Client: My target is a bacterial toxin of the RelE/ParE family, from a type II toxin-antitoxin system, and my binder is a nanobody.

Target: MRPRHKYEVKIMPHATRSLKKLNRDRELLERIDREIQSLVENPRPQGCKKLRSSKHDNLYRLRVGDWRILYAIEDDKLIVLILEVVRRDSAYIDI

Starting nanobody: QVQLQESGGGLVQAGGSLRLSCTASGRTFRIRLMGWFRQAPGKEREFVATVRTSSGSTDYADSVKGRFTISRDNAKNTVYLQMNSLKPEDTAVYYCAASLFNVGSFPESYFYWGQGTQVTVSS

Where is the site?

Consultant: It spans the target's strand around Glu8 to Ile11 and the helices and loop from Pro13 to Gln37. The nanobody meets it with CDR1 and CDR3. Numbering is sequential along each chain, not by an antibody scheme. Every structure here, and every gain, loss or tie, is computed rather than measured.

Client: The binder's Arg32 in CDR1 forms salt bridges with target Glu30 and Asp33, and its Phe111 in CDR3 lies against target Thr16, Leu19 and Lys20. Does R32H+F111L strengthen or weaken the complex?

Consultant: It is predicted to weaken it greatly, and no reliable pose emerges. Histidine is shorter and mostly uncharged, so it probably cannot keep those bridges, though either mutation could be responsible.

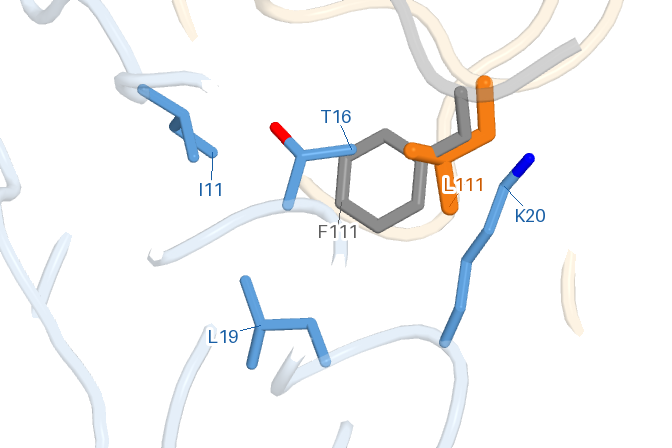
F111L beside target Thr16, Leu19 and Lys20, with the old side chain gray, the new one orange and target residues blue. In every panel, a dashed line is a polar contact in that particular model; the discussion ignores those that don't recur across predictions.

Client: The backbone of CDR3's Asn102 hydrogen-bonds to target Gln37, and that of Phe111 to target Lys20. Tighter or looser after N102T+F111G?

Consultant: Looser, by prediction. Thr102 bonds to target Asp33 and Gln37, while Gly111 keeps only the backbone bond. The missing side chain may cost more than the threonine adds.

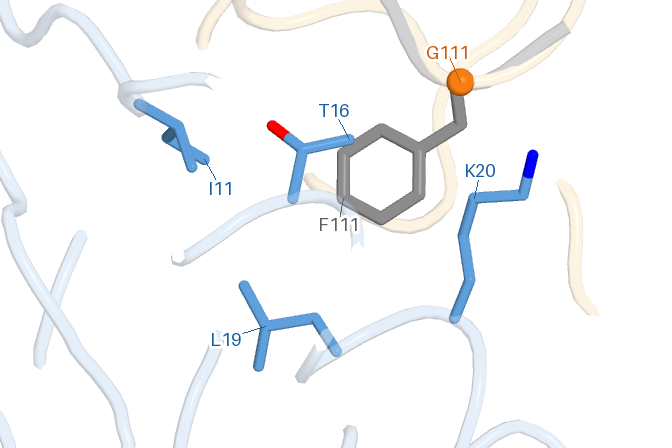
F111G with target Ile11, Thr16, Leu19 and Lys20.

Client: Phe106 in CDR3 covers target Glu8, Val9, Lys10 and Ile79. Is F106M tolerated without loss of affinity?

Consultant: No, predicted affinity falls sharply. The candidate has no dependable pose, so contacts cannot tell us why.

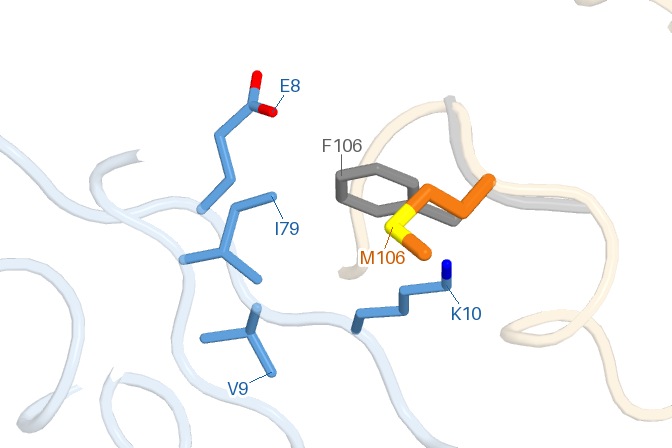
F106M laid onto the earlier design's pose, with target Glu8, Val9, Lys10 and Ile79.

Client: CDR3's Leu100 only grazes target Leu29, and Phe111 rests on the target's Thr16 to Lys20 stretch. Is L100F+F111P an improvement or a regression?

Consultant: A large predicted regression, with no credible placement. Proline restricts the backbone and has no amide hydrogen, while Phe100 adds bulk. Either might disturb the loop.

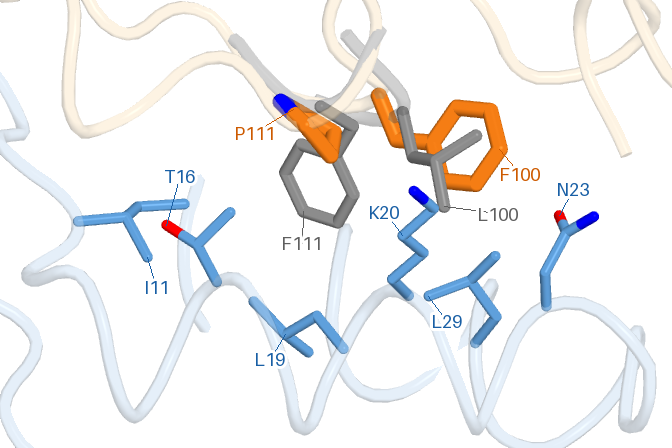
L100F+F111P with target Thr16, Leu19, Lys20 and Leu29.

Client: I'm worried F106N might wreck binding, since it removes the ring over the target's strand. Should I be?

Consultant: Yes, binding is predicted to worsen. Asn106 makes no lasting contact, and the binder's Arg32 loses its bridge to target Glu30. Asparagine may be too short to reach the strand.

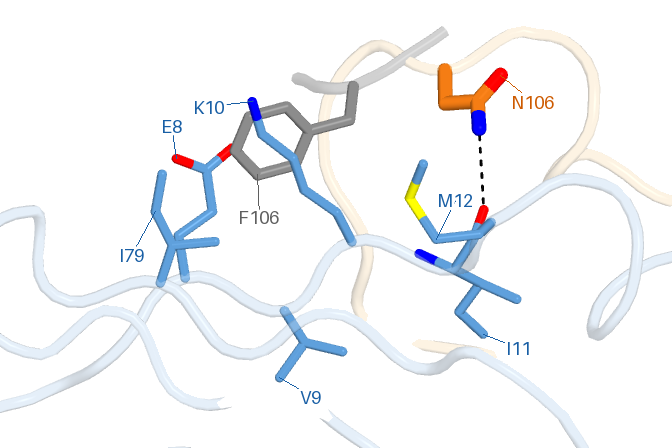
F106N with target Glu8, Val9, Lys10 and Ile79.

Client: Phe101 in CDR3 sits among target Ile11, Leu19, Ile32, Asp33 and Ile36. Does F101V retain less affinity?

Consultant: Yes, the predictions say less. Of those residues, Val101 reaches only Ile11 and Asp33, probably leaving this largely hydrophobic pocket underfilled.

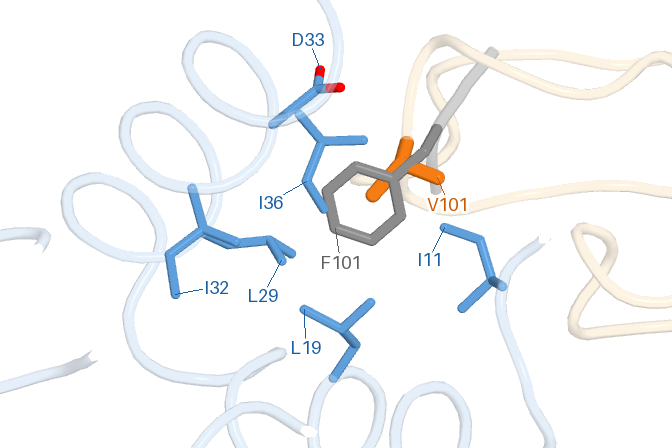
F101V with target Ile11, Leu19, Ile32, Asp33 and Ile36.

Client: CDR3's Ser109 hydrogen-bonds to the backbone of target Ile11, and Phe111 leans on target Leu19 and its neighbors. Does S109A+F111Y strengthen or weaken the complex?

Consultant: It weakens the modelled complex severely, leaving no trustworthy pose. Alanine lacks the hydroxyl for that bond, a plausible cause, but the tyrosine could also contribute.

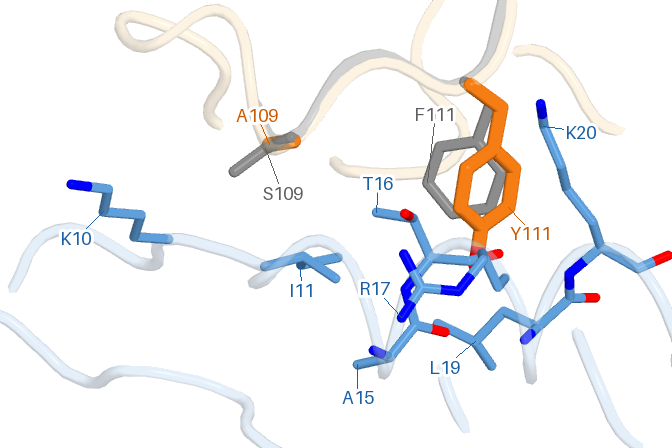
S109A+F111Y laid onto the earlier design's pose, with target Ile11, Thr16, Leu19 and Lys20.

Client: Arg30 in CDR1 lies along target Arg26 and Leu29, and Phe111 still meets target Thr16, Leu19 and Lys20. Tighter or looser after R30S+F111Q?

Consultant: Tighter, as computed, so this becomes the working design. Ser30 merely brushes the target, and Gln111 keeps Thr16 and Lys20, including the backbone bond. The binder's Arg27 now settles against target Asn23 and Arg24, and its Leu100 against Asn23. Removing a positive charge near target Arg26 may help, and glutamine may suit the polar residues it faces, but the effects are not separated.

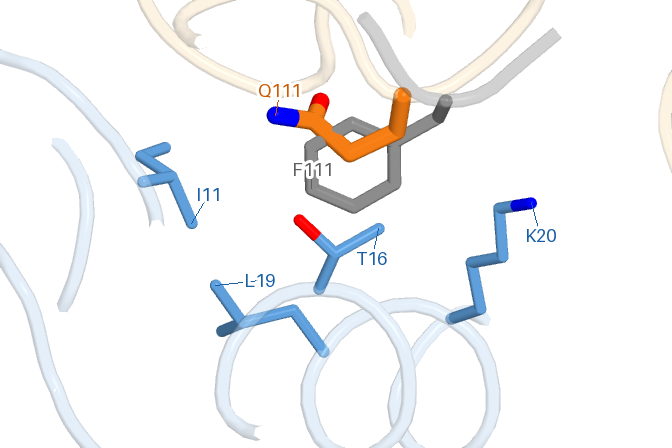
F111Q with target Ile11, Thr16, Leu19 and Lys20.

Client: Phe101 fills the target's pocket, now touching its Leu29 too, while CDR3's Tyr110 has no consistent contact. Is F101M+Y110W tolerated?

Consultant: Yes, and predicted affinity even improves, making this the working design. Met101 keeps the same partners, and Trp110 makes no regular contact either. The binder's Leu100 gains target Leu19, and its Val103 regains target Ile11. Flexible methionine may let its neighbors fit better, though tryptophan could matter indirectly.

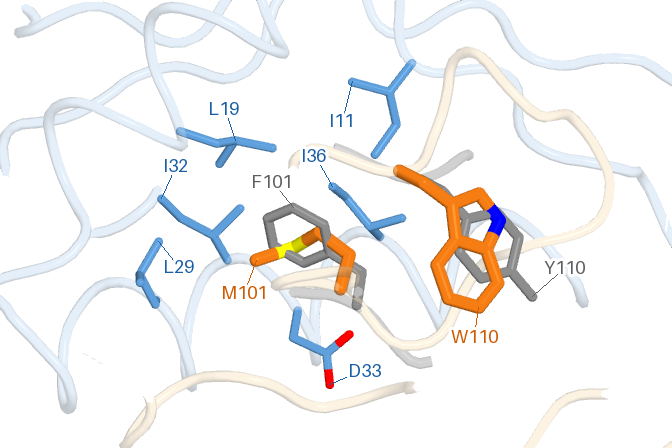
F101M+Y110W with target Ile11, Leu19, Leu29, Ile32 and Ile36.

Client: Arg52 in CDR2 has no stable contact. Tyr112 in CDR3 rests on target Lys20 and hydrogen-bonds to target Asn23. Is R52K+Y112H an improvement or a regression?

Consultant: A predicted regression. Lys52 also stays out of contact, and His112 keeps Lys20 but loses the Asn23 bond. The shorter side chain probably cannot span that gap.

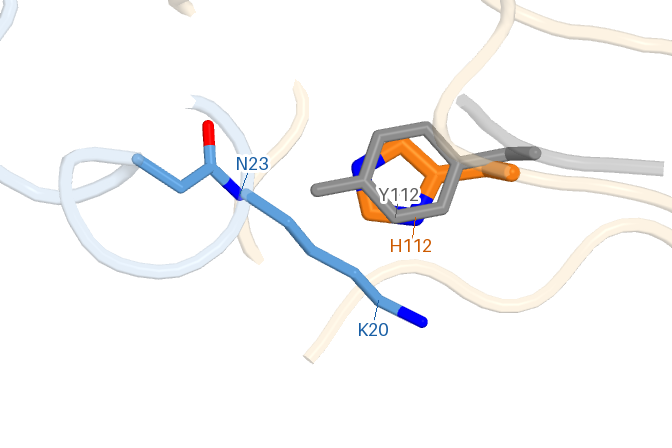
Y112H with target Lys20 and Asn23.

Client: Arg32 touches target Glu30 and bridges to target Asp33, while Leu100 contacts target Leu19, Asn23 and Leu29. Should I worry about R32S+L100I?

Consultant: Yes, binding is expected to be far worse, and no convincing pose remains. Serine removes the charge facing the acidic patch, and isoleucine branches nearer the backbone. Either could be the cause.

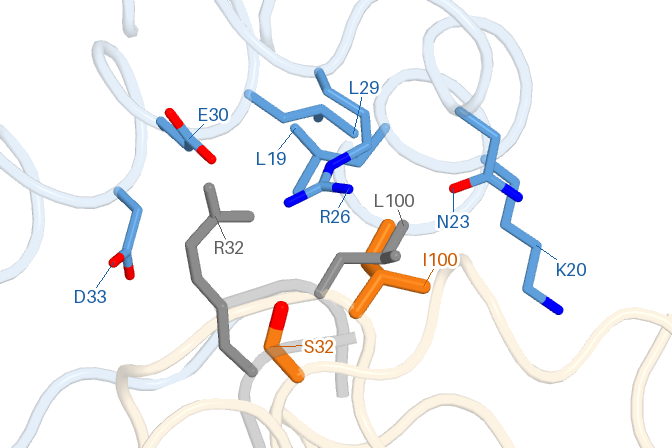
R32S+L100I with target Leu19, Asn23, Leu29, Glu30 and Asp33.

Client: Ser30 skims target Asn23, Arg26 and Leu29, and Phe106 covers target Glu8 to Lys10. Does S30R+F106L retain less affinity?

Consultant: Yes, less in the predictions. Arg30 bonds to the backbone of target Asn23 but brings its charge near target Arg26, and the binder's Arg27 loses Asn23. Leu106 gives up target Val9. Charge repulsion and thinner packing are both plausible.

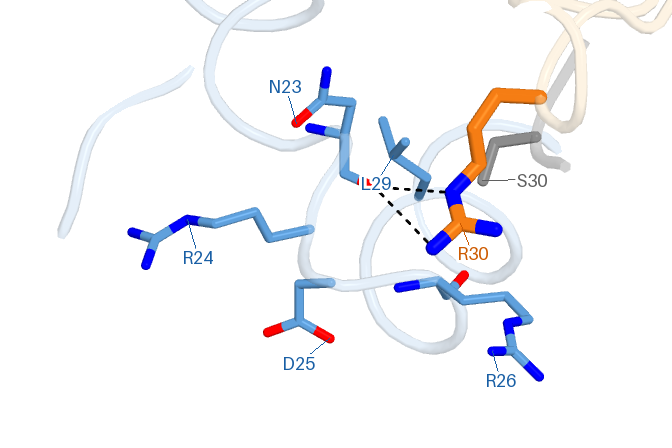
S30R with target Asn23, Arg24, Arg26 and Leu29.

Client: The binder's Leu33, in CDR1, makes no sustained target contact. Does L33T strengthen or weaken the complex?

Consultant: It is predicted to strengthen it, and joins the working design. Thr33 makes no such contact either, but in CDR3, Ser105 bonds to target Glu8, Glu108 meets target Pro13, and Gln111 bonds to the backbone of target Thr16. A little packing is lost at binder positions 100 and 101. The benefit looks indirect, perhaps through how CDR3 sits.

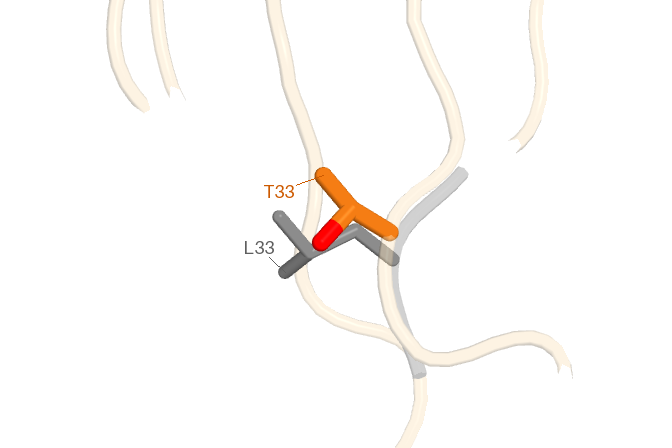
L33T, with no target residue close enough to be drawn.

Client: Ser105 now hydrogen-bonds to target Glu8, and Tyr112 still meets target Lys20 and Asn23. Tighter or looser after S105G+Y112R?

Consultant: Much looser, by prediction, with no reliable pose. Glycine drops the hydroxyl and frees the backbone, while arginine would put a positive charge beside target Lys20. Both could hurt.

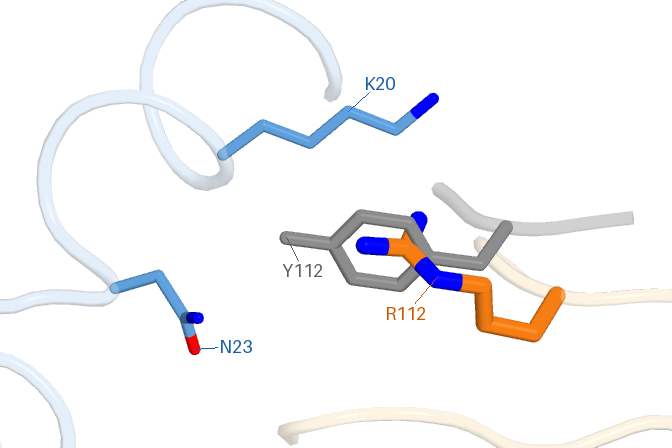
Y112R with target Lys20 and Asn23.

Client: Arg27 in CDR1 lies against target Asn23 and Arg24, with a backbone bond to Asn23. Phe106 covers the target's strand and Ile79. Is R27K+F106V tolerated?

Consultant: No, predicted affinity is lost. Lys27 keeps only the backbone bond, Val106 touches only target Lys10, and the binder's Glu108 loses its salt bridge to that lysine. Weakening both edges of the interface together may explain it.

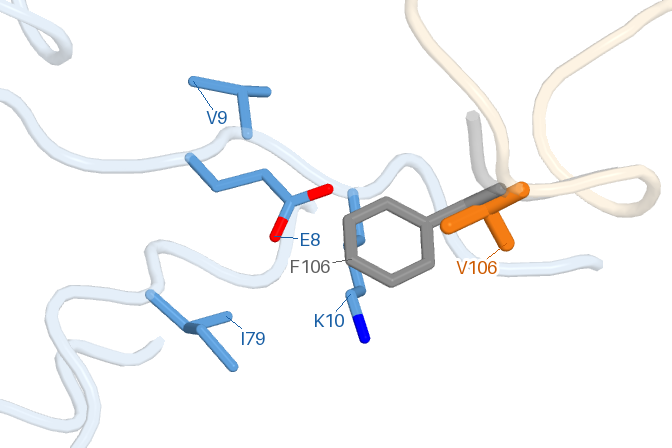
F106V with target Glu8, Val9, Lys10 and Ile79.

Client: With Arg27 still on target Asn23 and Arg24, and Trp110 just grazing target Thr16, is R27H+W110R an improvement or a regression?

Consultant: A large computed regression, without a believable pose. Histidine may lack arginine's reach, or Arg110 may add unwelcome charge near a basic surface. The cause stays open.

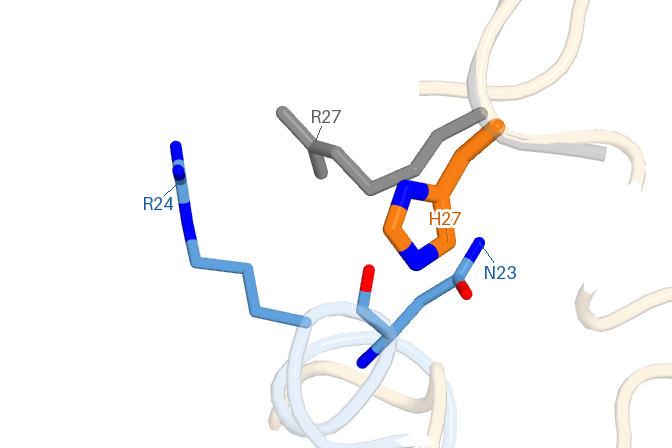
R27H laid onto the earlier design's pose, with target Asn23 and Arg24.

Client: F106Q replaces the ring on target Glu8, Val9, Lys10 and Ile79. Should I be worried?

Consultant: No, it seems to leave predicted binding about the same, and the working design keeps Phe106. Gln106 touches only target Lys10, and the binder's Ser105 loses its bond to target Glu8. The contacts do not explain why glutamine holds up when methionine and asparagine fare badly in the starting design.

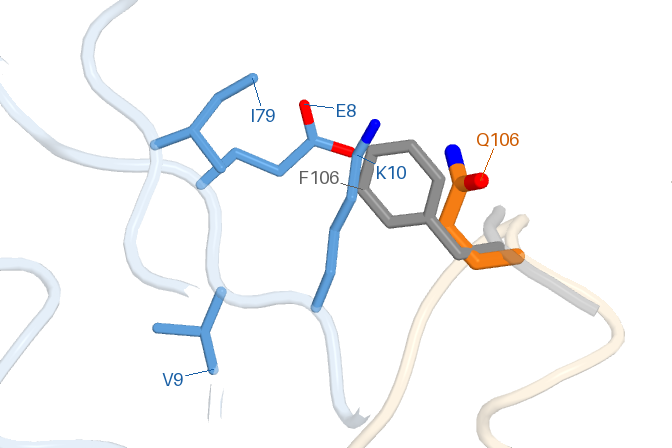
F106Q with target Glu8, Val9, Lys10 and Ile79.

Client: Met101 contacts target Ile11, Leu19, Leu29, Ile32 and Asp33. Does M101L retain less affinity?

Consultant: Yes, it is predicted to retain less. Leu101 loses target Leu29 and Ile32. Together with the valine result, this suggests the pocket needs reach as well as hydrophobicity.

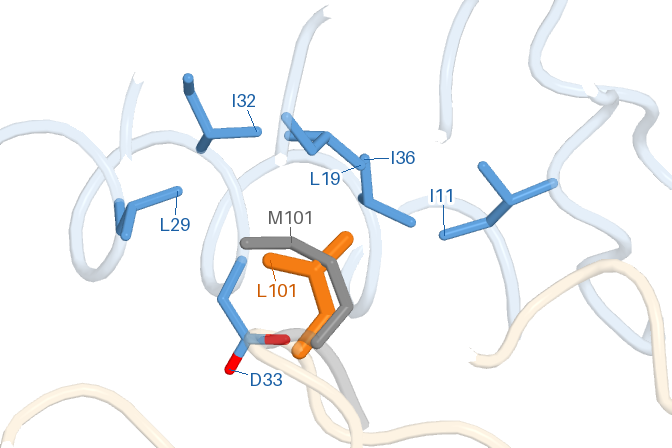
M101L with target Ile11, Leu19, Leu29, Ile32 and Asp33.

Client: Ser109 nestles against target Ile11 and bonds to its backbone. Does S109V strengthen or weaken the complex?

Consultant: It weakens it drastically in the predictions, and no dependable pose is found. Valine, like alanine, has no hydroxyl, which suggests that hydrogen bond is an anchor. Its extra bulk may also crowd the strand.

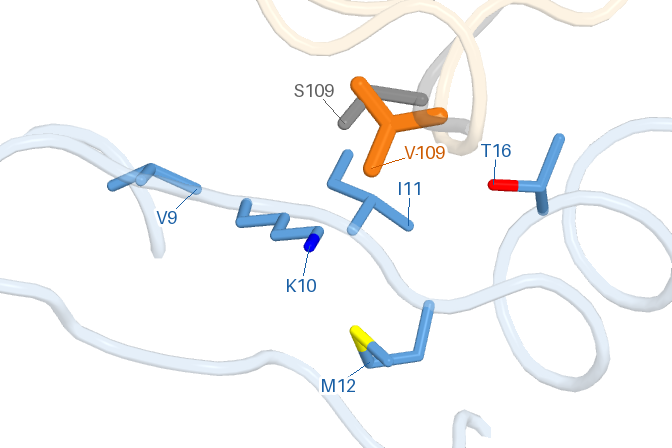
S109V laid onto the earlier design's pose, with target Lys10, Ile11 and Met12.

Client: Which design comes out best overall?

Consultant: The one carrying R30S+L33T+F101M+Y110W+F111Q. It is predicted to bind far better than the start, with a confidently modelled interface.

Final nanobody: QVQLQESGGGLVQAGGSLRLSCTASGRTFSIRTMGWFRQAPGKEREFVATVRTSSGSTDYADSVKGRFTISRDNAKNTVYLQMNSLKPEDTAVYYCAASLMNVGSFPESWQYWGQGTQVTVSS

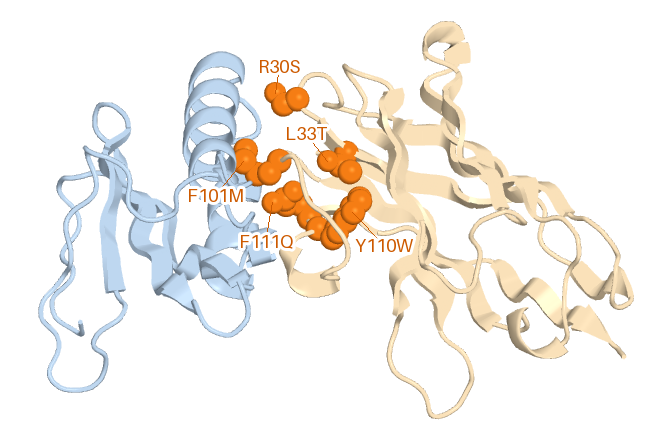
The whole final complex, with the target pale blue, the binder pale orange and side chains that differ from the start as orange spheres.

Client: So what does this target want from a binder?

Consultant: The predictions favor a far-reaching hydrophobic side chain at binder position 101, methionine or phenylalanine, in the pocket formed by target Ile11, Leu19, Leu29 and Ile32. They favor Ser109 bonding to the backbone of target Ile11, and threonine over leucine at binder position 33, away from the interface. Phe106 suits the target's strand, although glutamine performs on par.

Evidence from paired mutations is less certain. It favors Arg32 facing target Asp33, Leu100 near target Leu29, Arg27 and Tyr112 at target Asn23, a small neutral residue at binder position 30, and Gln111 beside target Thr16 and Lys20.

The predictions argue against valine or leucine at binder position 101, methionine or asparagine at 106, and losing the hydroxyl at 109. More tentatively, they discourage removing the charge at binder position 32 or adding positive charge near target Lys20 and Arg26.